User: Which surface does this antibody Fv cover on its target, the Pichia ribonuclease P/MRP subunit Pop8-like domain-containing protein?

Target: MNESEWQLRVRNSQWYYFRLEFVSYKNVHPDPTTWKLSILKCLQQLRGVFGEAIDFDVLSNGTINDSETIVRVPFPDRQMFAECISAGDLCDLDGSIRVIGKSVSLQGVVTTKM

Starting Fv: VH: QVQLVQSGAEVKKPGSSVKVSCKASGGSFRGADISWVRQAPGQGLEWMGWINTDTDVTNYAQKFQGRVIITADESSNTAYMELNSLKSEDTAVYYCAKENLVRVKKNGKSVPKLEDIWGQGTMVTVSS VL: DIVLTQTPLSLPVSLGDQASISCRSSQSHLLSGGNPPAHWYLQKPGQSPKLLIYKTSNRFSGVPDRFSGSGSGTDFTLKISRVEAEDLGVYFCSQKGLLRRITFGAGTKLELK

Co-folded model of the target and the binder:
Amino acid sequence: MNESEWQLRVRNSQWYYFRLEFVSYKNVHPDPTTWKLSILKCLQQLRGVFGEAIDFDVLSNGTINDSETIVRVPFPDRQMFAECISAGDLCDLDGSIRVIGKSVSLQGVVTTKM
Amino acid sequence: QVQLVQSGAEVKKPGSSVKVSCKASGGSFRGADISWVRQAPGQGLEWMGWINTDTDVTNYAQKFQGRVIITADESSNTAYMELNSLKSEDTAVYYCAKENLVRVKKNGKSVPKLEDIWGQGTMVTVSS
Amino acid sequence: DIVLTQTPLSLPVSLGDQASISCRSSQSHLLSGGNPPAHWYLQKPGQSPKLLIYKTSNRFSGVPDRFSGSGSGTDFTLKISRVEAEDLGVYFCSQKGLLRRITFGAGTKLELK
Repeated sequence: MNESEWQLRVRNSQWYYFRLEFVSYKNVHPDPTTWKLSILKCLQQLRGVFGEAIDFDVLSNGTINDSETIVRVPFPDRQMFAECISAGDLCDLDGSIRVIGKSVSLQGVVTTKM
Repeated sequence: QVQLVQSGAEVKKPGSSVKVSCKASGGSFRGADISWVRQAPGQGLEWMGWINTDTDVTNYAQKFQGRVIITADESSNTAYMELNSLKSEDTAVYYCAKENLVRVKKNGKSVPKLEDIWGQGTMVTVSS
Repeated sequence: DIVLTQTPLSLPVSLGDQASISCRSSQSHLLSGGNPPAHWYLQKPGQSPKLLIYKTSNRFSGVPDRFSGSGSGTDFTLKISRVEAEDLGVYFCSQKGLLRRITFGAGTKLELK
């Protein structure tokens, strides 16, 4: 891979960051695996295999408190991801996931006020 | 506790539109869904749709798809429901309701809480 | 969308009677995660609906224990062990279906004979 191909790949790999809150009737504090599975369920519910194809990462250092996490998604997928999370229902956990912050940068969601 | 205060009663002619507001006071929507539910005189409850106030994602009941537009302005803590091409059958009380399941702080911890918060209702009368 | 069928639509009672209201959901069990629970609301004349029972069988805060909910699969029941005058009004079942879309039953009017 030459330098310009590497630079193009880096630019095309731009991320978008979401700060998410887990809201459930059960007092559950999801670990990263539960976050991944719950997000995948929301993606599948609205978009099926196209939602499942979204390459998202649950950032383990983004569990700022017991009920929140930070997730990054490829920038082009940010709108589909937000739709799926907003419409998703986690019936087996009696709850849902809320978007409580979003930014093009990790710093933007970590320092998001209120 | 958040309270939902709706705009006042309206009288409309067939073919026109109505836009009802629903303002949160004593707090914010906190990114919760706001649903709109109507009730014709002597009839049951009909869910019209909801909006997520953080993402502006909407979901409409099939019956109202294409005629209803639900919006929210988080900076003013106000949600809106607009119903177009009004007919006499649209005469009803229109309610906004906040999603029941939320998180609150209790002893420094975020815990789930169940709420039951409805606006007072807005009568919309459609007559010629 | 889910269709909720309530029976009866009108339930005349005497005070002290036991009352039973049925709600049947069109929702299938096709997806993992189980059946959606049902919720019950009471609407008294001139008021907004009030949450009575959530998640099929749980009483909301302040709801008297003469109210009980039950159900499994697609069949849900609300029971009042001894009807009091303050219980009169219209009862609605409700459910969240796919994509958190909400449906209400047509309502059951609990009224004096």

Model: CDR-H3 covers the strand and loop from E21 to V28, while CDR-H2 and CDR-L3 meet the helix around S86, with strand residue V99 nearby. Binder residues are marked VH or VL; the rest are the target's. Numbering is sequential along each chain. All structures and outcomes here are computed predictions, untested by experiment.

User: VH L101 in CDR-H3 rests against V23, S24 and Y25. Is the L101V mutant predicted to bind more strongly than the start?

Model: No, far more weakly. It cannot be placed reliably on the target. Valine may be too short to fill this patch.

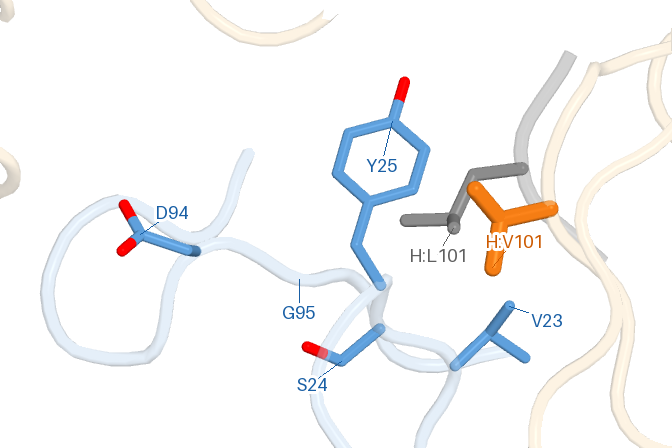
VH L101V near V23, S24 and Y25, with the old side chain gray, the new orange and target residues blue. The close-ups each come from a single predicted structure, whose polar contacts are dashed; a bond that most other predictions lack is treated as absent in the text.

User: VH R103 touches E21, F22, V23 and S67 and hydrogen-bonds to the F22 and V28 backbones. What's the predicted effect of R103K?

Model: Neutral. Lysine keeps E21, V23 and the F22 bond. New contacts, VH T55 with A82 and VH L101 with R98, may offset its losses.

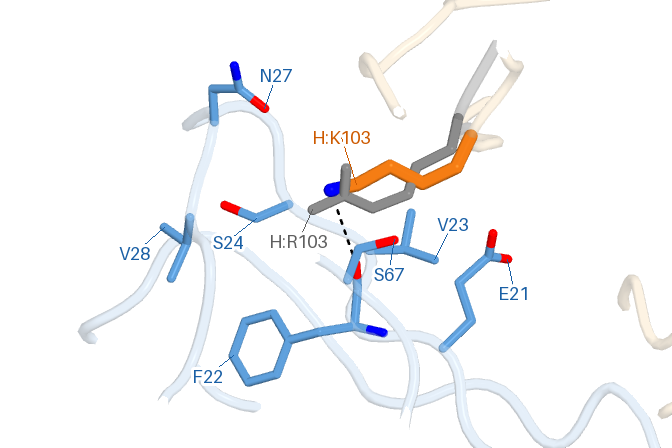
VH R103K near E21, F22 and V28.

User: VH P112 lies against N27. With P112W, is binding predicted to drop?

Model: Yes. Tryptophan moves to E21 and V23, and VH R103 loses E21 and its F22 bond, which suggests crowding.

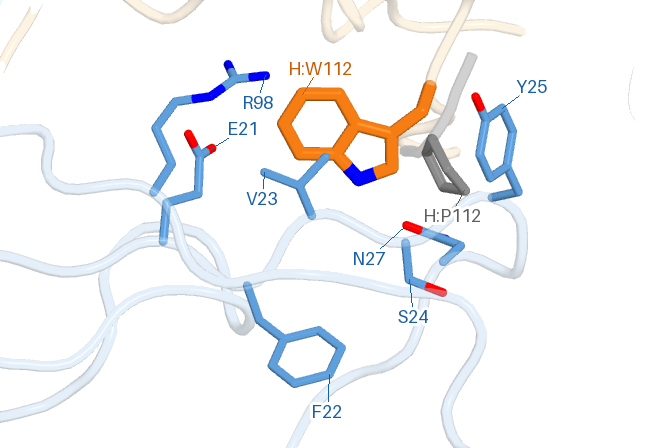
VH P112W near E21, V23 and N27.

User: VL G33 in CDR-L1 only grazes C91 and D92. Is G33N predicted to bind worse?

Model: No, better, and it becomes the running best. Asparagine hydrogen-bonds to D92, plausibly by offering the carboxylate a side-chain donor that glycine lacks.

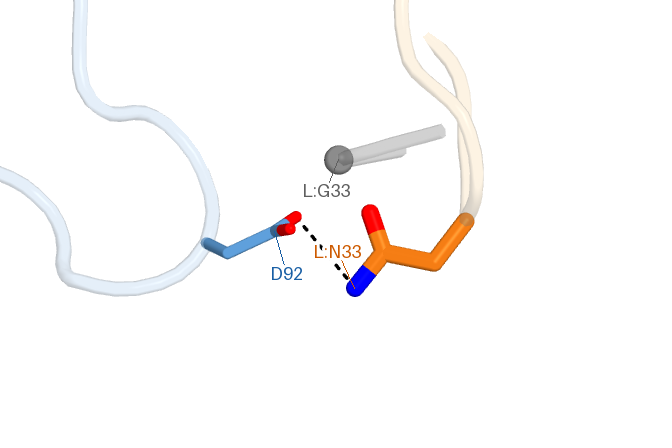
VL G33N near D92, with the old binder laid onto the new pose.

User: VH G31 in CDR-H1 brushes R98. Is G31E a stronger binder in the predictions?

Model: No, equivalent. Despite their opposite charges, glutamate stays marginal to R98 and forms no salt bridge.

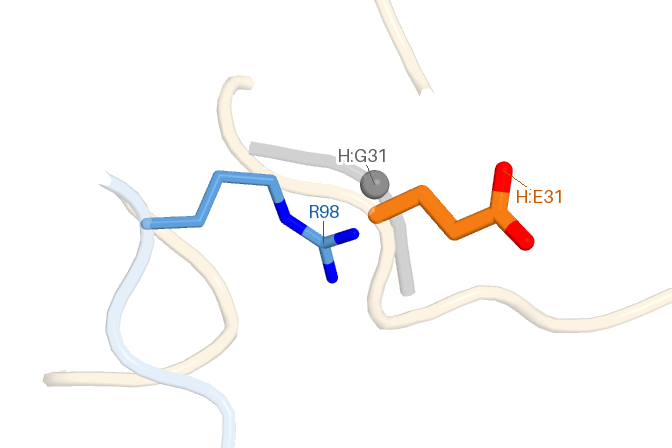
VH G31E near R98.

User: VH R103 now touches E21, V23 and S67 and bonds to N27 and the F22 and V28 backbones. What's the predicted effect of R103L?

Model: Strongly negative. No dependable binding arrangement emerges. Leucine's side chain cannot form those hydrogen bonds, though that may not be the whole cause.

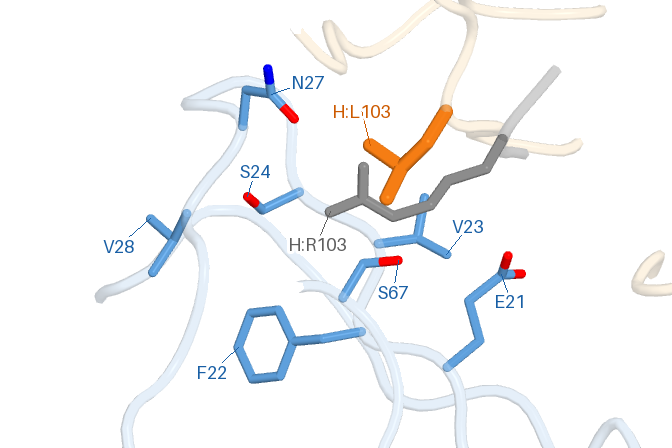
VH R103L near F22, N27 and V28, with the mutant laid onto the earlier design's pose.

User: Suppose VH R103K replaces that same arginine, now alongside VL G33N. Is binding predicted to drop?

Model: Yes. Lysine again keeps E21, V23 and the F22 bond, but misses V28, N27 and S67. The N27 bond is an extra loss this time, which may be why the swap is no longer neutral.

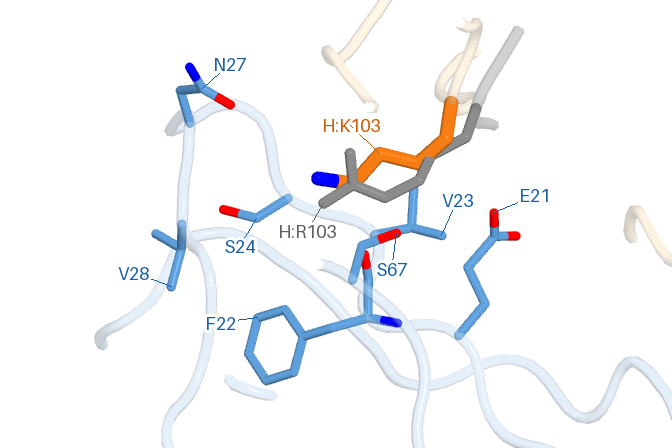
VH R103K near F22, N27 and V28.

User: VL R100 in CDR-L3 bonds to the S86 backbone and touches D89. Is R100K expected to bind worse?

Model: No, better, so it joins the running best. Lysine keeps the bond and trades D89 for A87, while VL L99 gains A87 and VH T55 gains A82. A slimmer donor may let the loops settle against the helix.

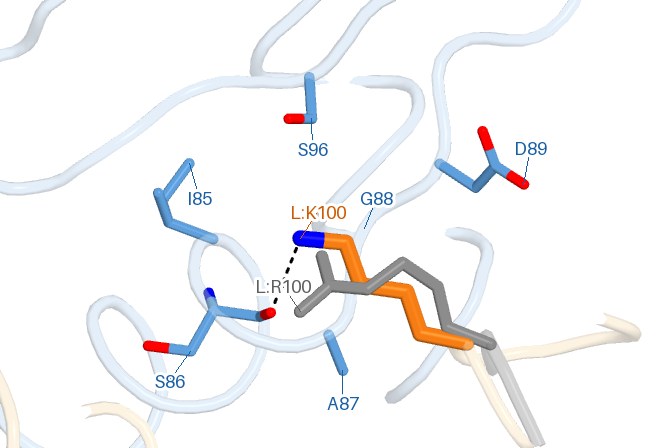
VL R100K near S86, A87 and D89.

User: VH V102 skims V23. Is V102Q predicted to be stronger?

Model: No, weaker. Glutamine gains a hydrogen bond to R98, so the contacts don't explain the decline.

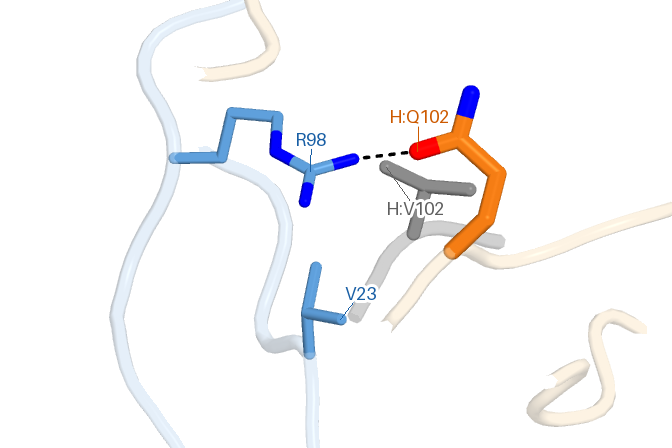
VH V102Q near V23 and R98.

User: VH D54 in CDR-H2 forms a salt bridge with R98, touches V99 and bonds through its backbone to K102. What's the predicted effect of D54T?

Model: Positive, and the swap is carried forward. Threonine keeps the K102 bond, adds one to the V99 backbone and nestles along V99, I100 and G101. VH E99 takes over the R98 salt bridge. A small hydroxyl-bearing side chain seems to suit this strand.

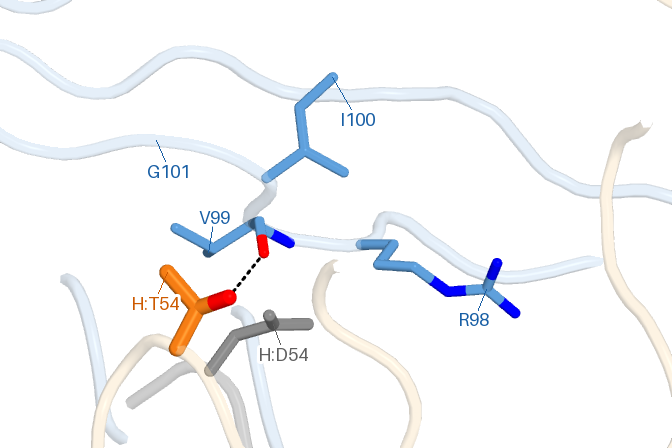
VH D54T near R98, V99, I100 and G101.

User: VH L101 contacts V23, S24 and Y25, and its backbone now bonds to R98. With L101F, is binding predicted to drop?

Model: Yes, sharply. Phenylalanine loses S24 and the R98 bond, and VH L114 loses Y25. With both smaller and larger residues faring badly, leucine's shape probably matters.

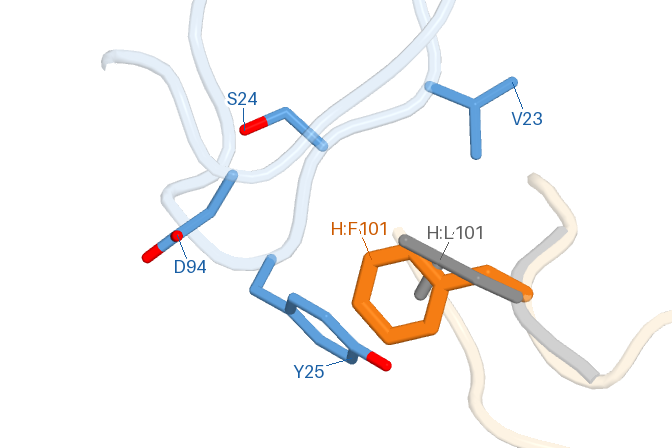
VH L101F near V23, S24 and Y25.

User: VH P112 still sits against N27. Is P112L worse in the predictions?

Model: Yes, much worse. Leucine keeps N27, but the bond from VH R103 to N27 and the bridge from VH E99 to R98 disappear. Given the tryptophan result too, proline's compact, rigid ring may hold CDR-H3 in shape.

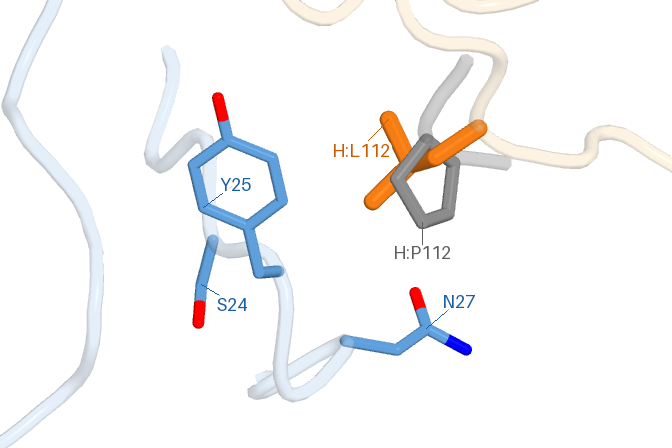
VH P112L near Y25 and N27.

User: VH L114 leans on Y25. Is L114V predicted to be stronger?

Model: No, about equal. Valine still reaches Y25, so a smaller hydrophobic group appears sufficient.

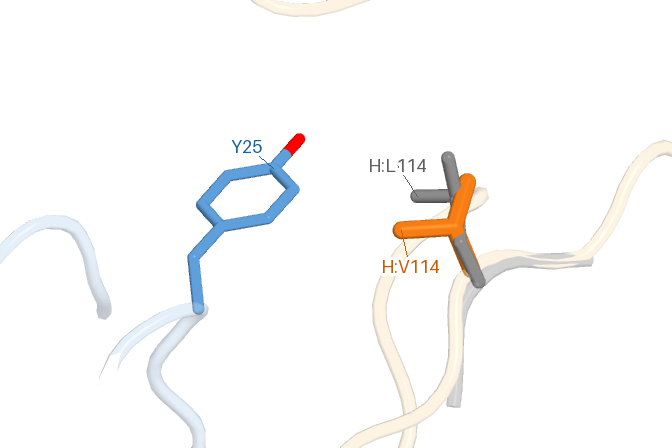
VH L114V near Y25.

User: Framework residue VL Y54 also meets Y25. What's the predicted effect of Y54R?

Model: Negative. Arginine keeps Y25 and adds a salt bridge to D94, but VL K55 loses Y25 and VH E99 loses R98. The extra charge apparently cannot make up for the aromatic ring and those contacts.

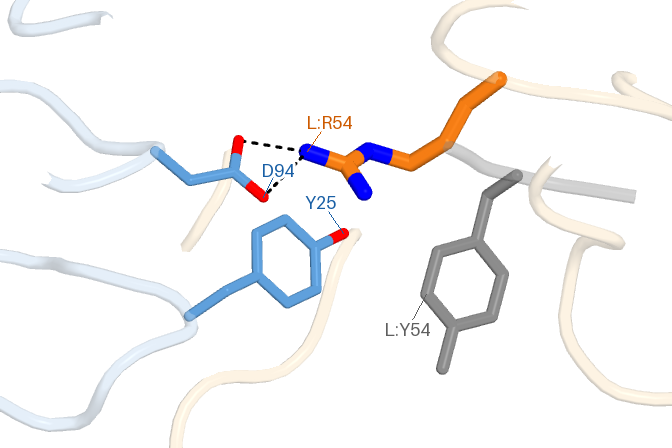
VL Y54R near Y25 and D94.

User: VH T54 runs along V99 to G101, bonding to V99 and K102. With T54W, is binding predicted to drop?

Model: Yes, steeply. Tryptophan keeps I100 and the K102 bond and reaches T112, but loses V99 and G101. It is probably too bulky to sit close to the strand.

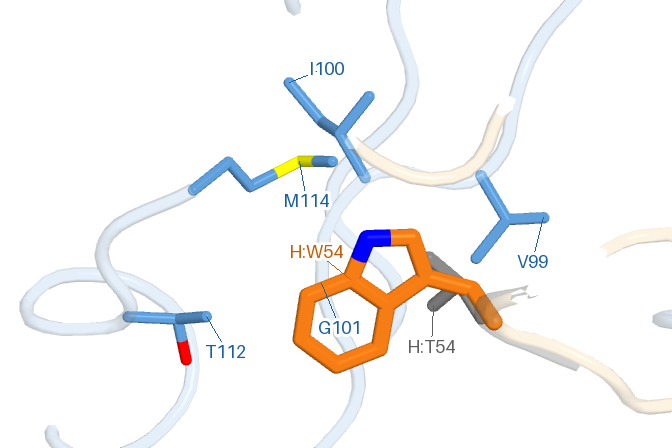
VH T54W near V99, I100, G101 and T112.

User: VL K100 bonds to the S86 backbone and touches A87. Is K100P expected to be worse?

Model: Yes. Proline keeps A87 but cannot donate a hydrogen bond, and VH T55 also loses its bond to S86. Weaker anchoring on the helix is a likely cause.

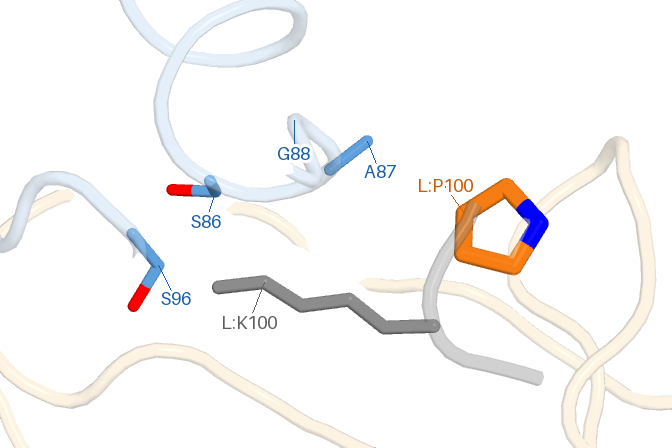
VL K100P near S86 and A87.

User: VH R103 touches E21 and S67 and still bonds to F22, N27 and V28. Is R103V predicted to be stronger?

Model: No, equivalent. Valine touches E21 and V23 without those bonds, while VH K105 and VH S110 engage D66, perhaps compensating. Arginine's bonds therefore look replaceable, though the contacts don't explain why leucine fares so differently.

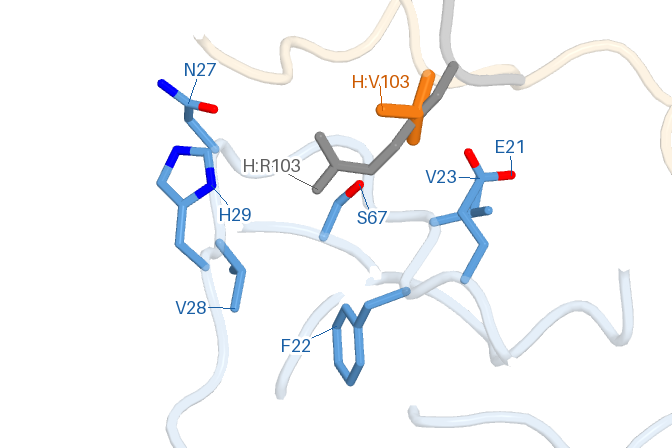
VH R103V near E21, F22, V23 and V28.

User: Which design is best overall, and what does this target want?

Model: The one carrying VL G33N + VL R100K + VH D54T. It is predicted to bind far better than the start, with a confidently modelled interface.

Final Fv: VH: QVQLVQSGAEVKKPGSSVKVSCKASGGSFRGADISWVRQAPGQGLEWMGWINTTTDVTNYAQKFQGRVIITADESSNTAYMELNSLKSEDTAVYYCAKENLVRVKKNGKSVPKLEDIWGQGTMVTVSS VL: DIVLTQTPLSLPVSLGDQASISCRSSQSHLLSNGNPPAHWYLQKPGQSPKLLIYKTSNRFSGVPDRFSGSGSGTDFTLKISRVEAEDLGVYFCSQKGLLKRITFGAGTKLELK

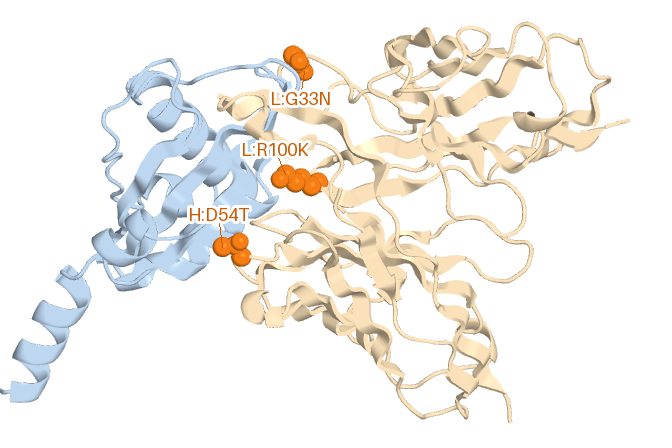
The whole final complex, with the target pale blue, the binder pale orange and side chains that differ from the start as orange spheres.

Around V23 to N27, the predictions favor leucine at VH 101, proline at VH 112, tyrosine at VL 54 and leucine or valine at VH 114. Arginine is a sound choice at VH 103, where substitutes behave unevenly.

They also favor modestly sized hydrogen-bond donors: threonine at VH 54 against the V99 strand, lysine at VL 100 against S86, and asparagine at VL 33, although its D92 bond is not seen in the final model.

They disfavor large aromatics at VH 54, 101 and 112, valine at VH 101, leucine at VH 103 or 112, and proline at VL 100. As VH V102Q and VL Y54R show, a new polar contact alone does not ensure better predicted binding.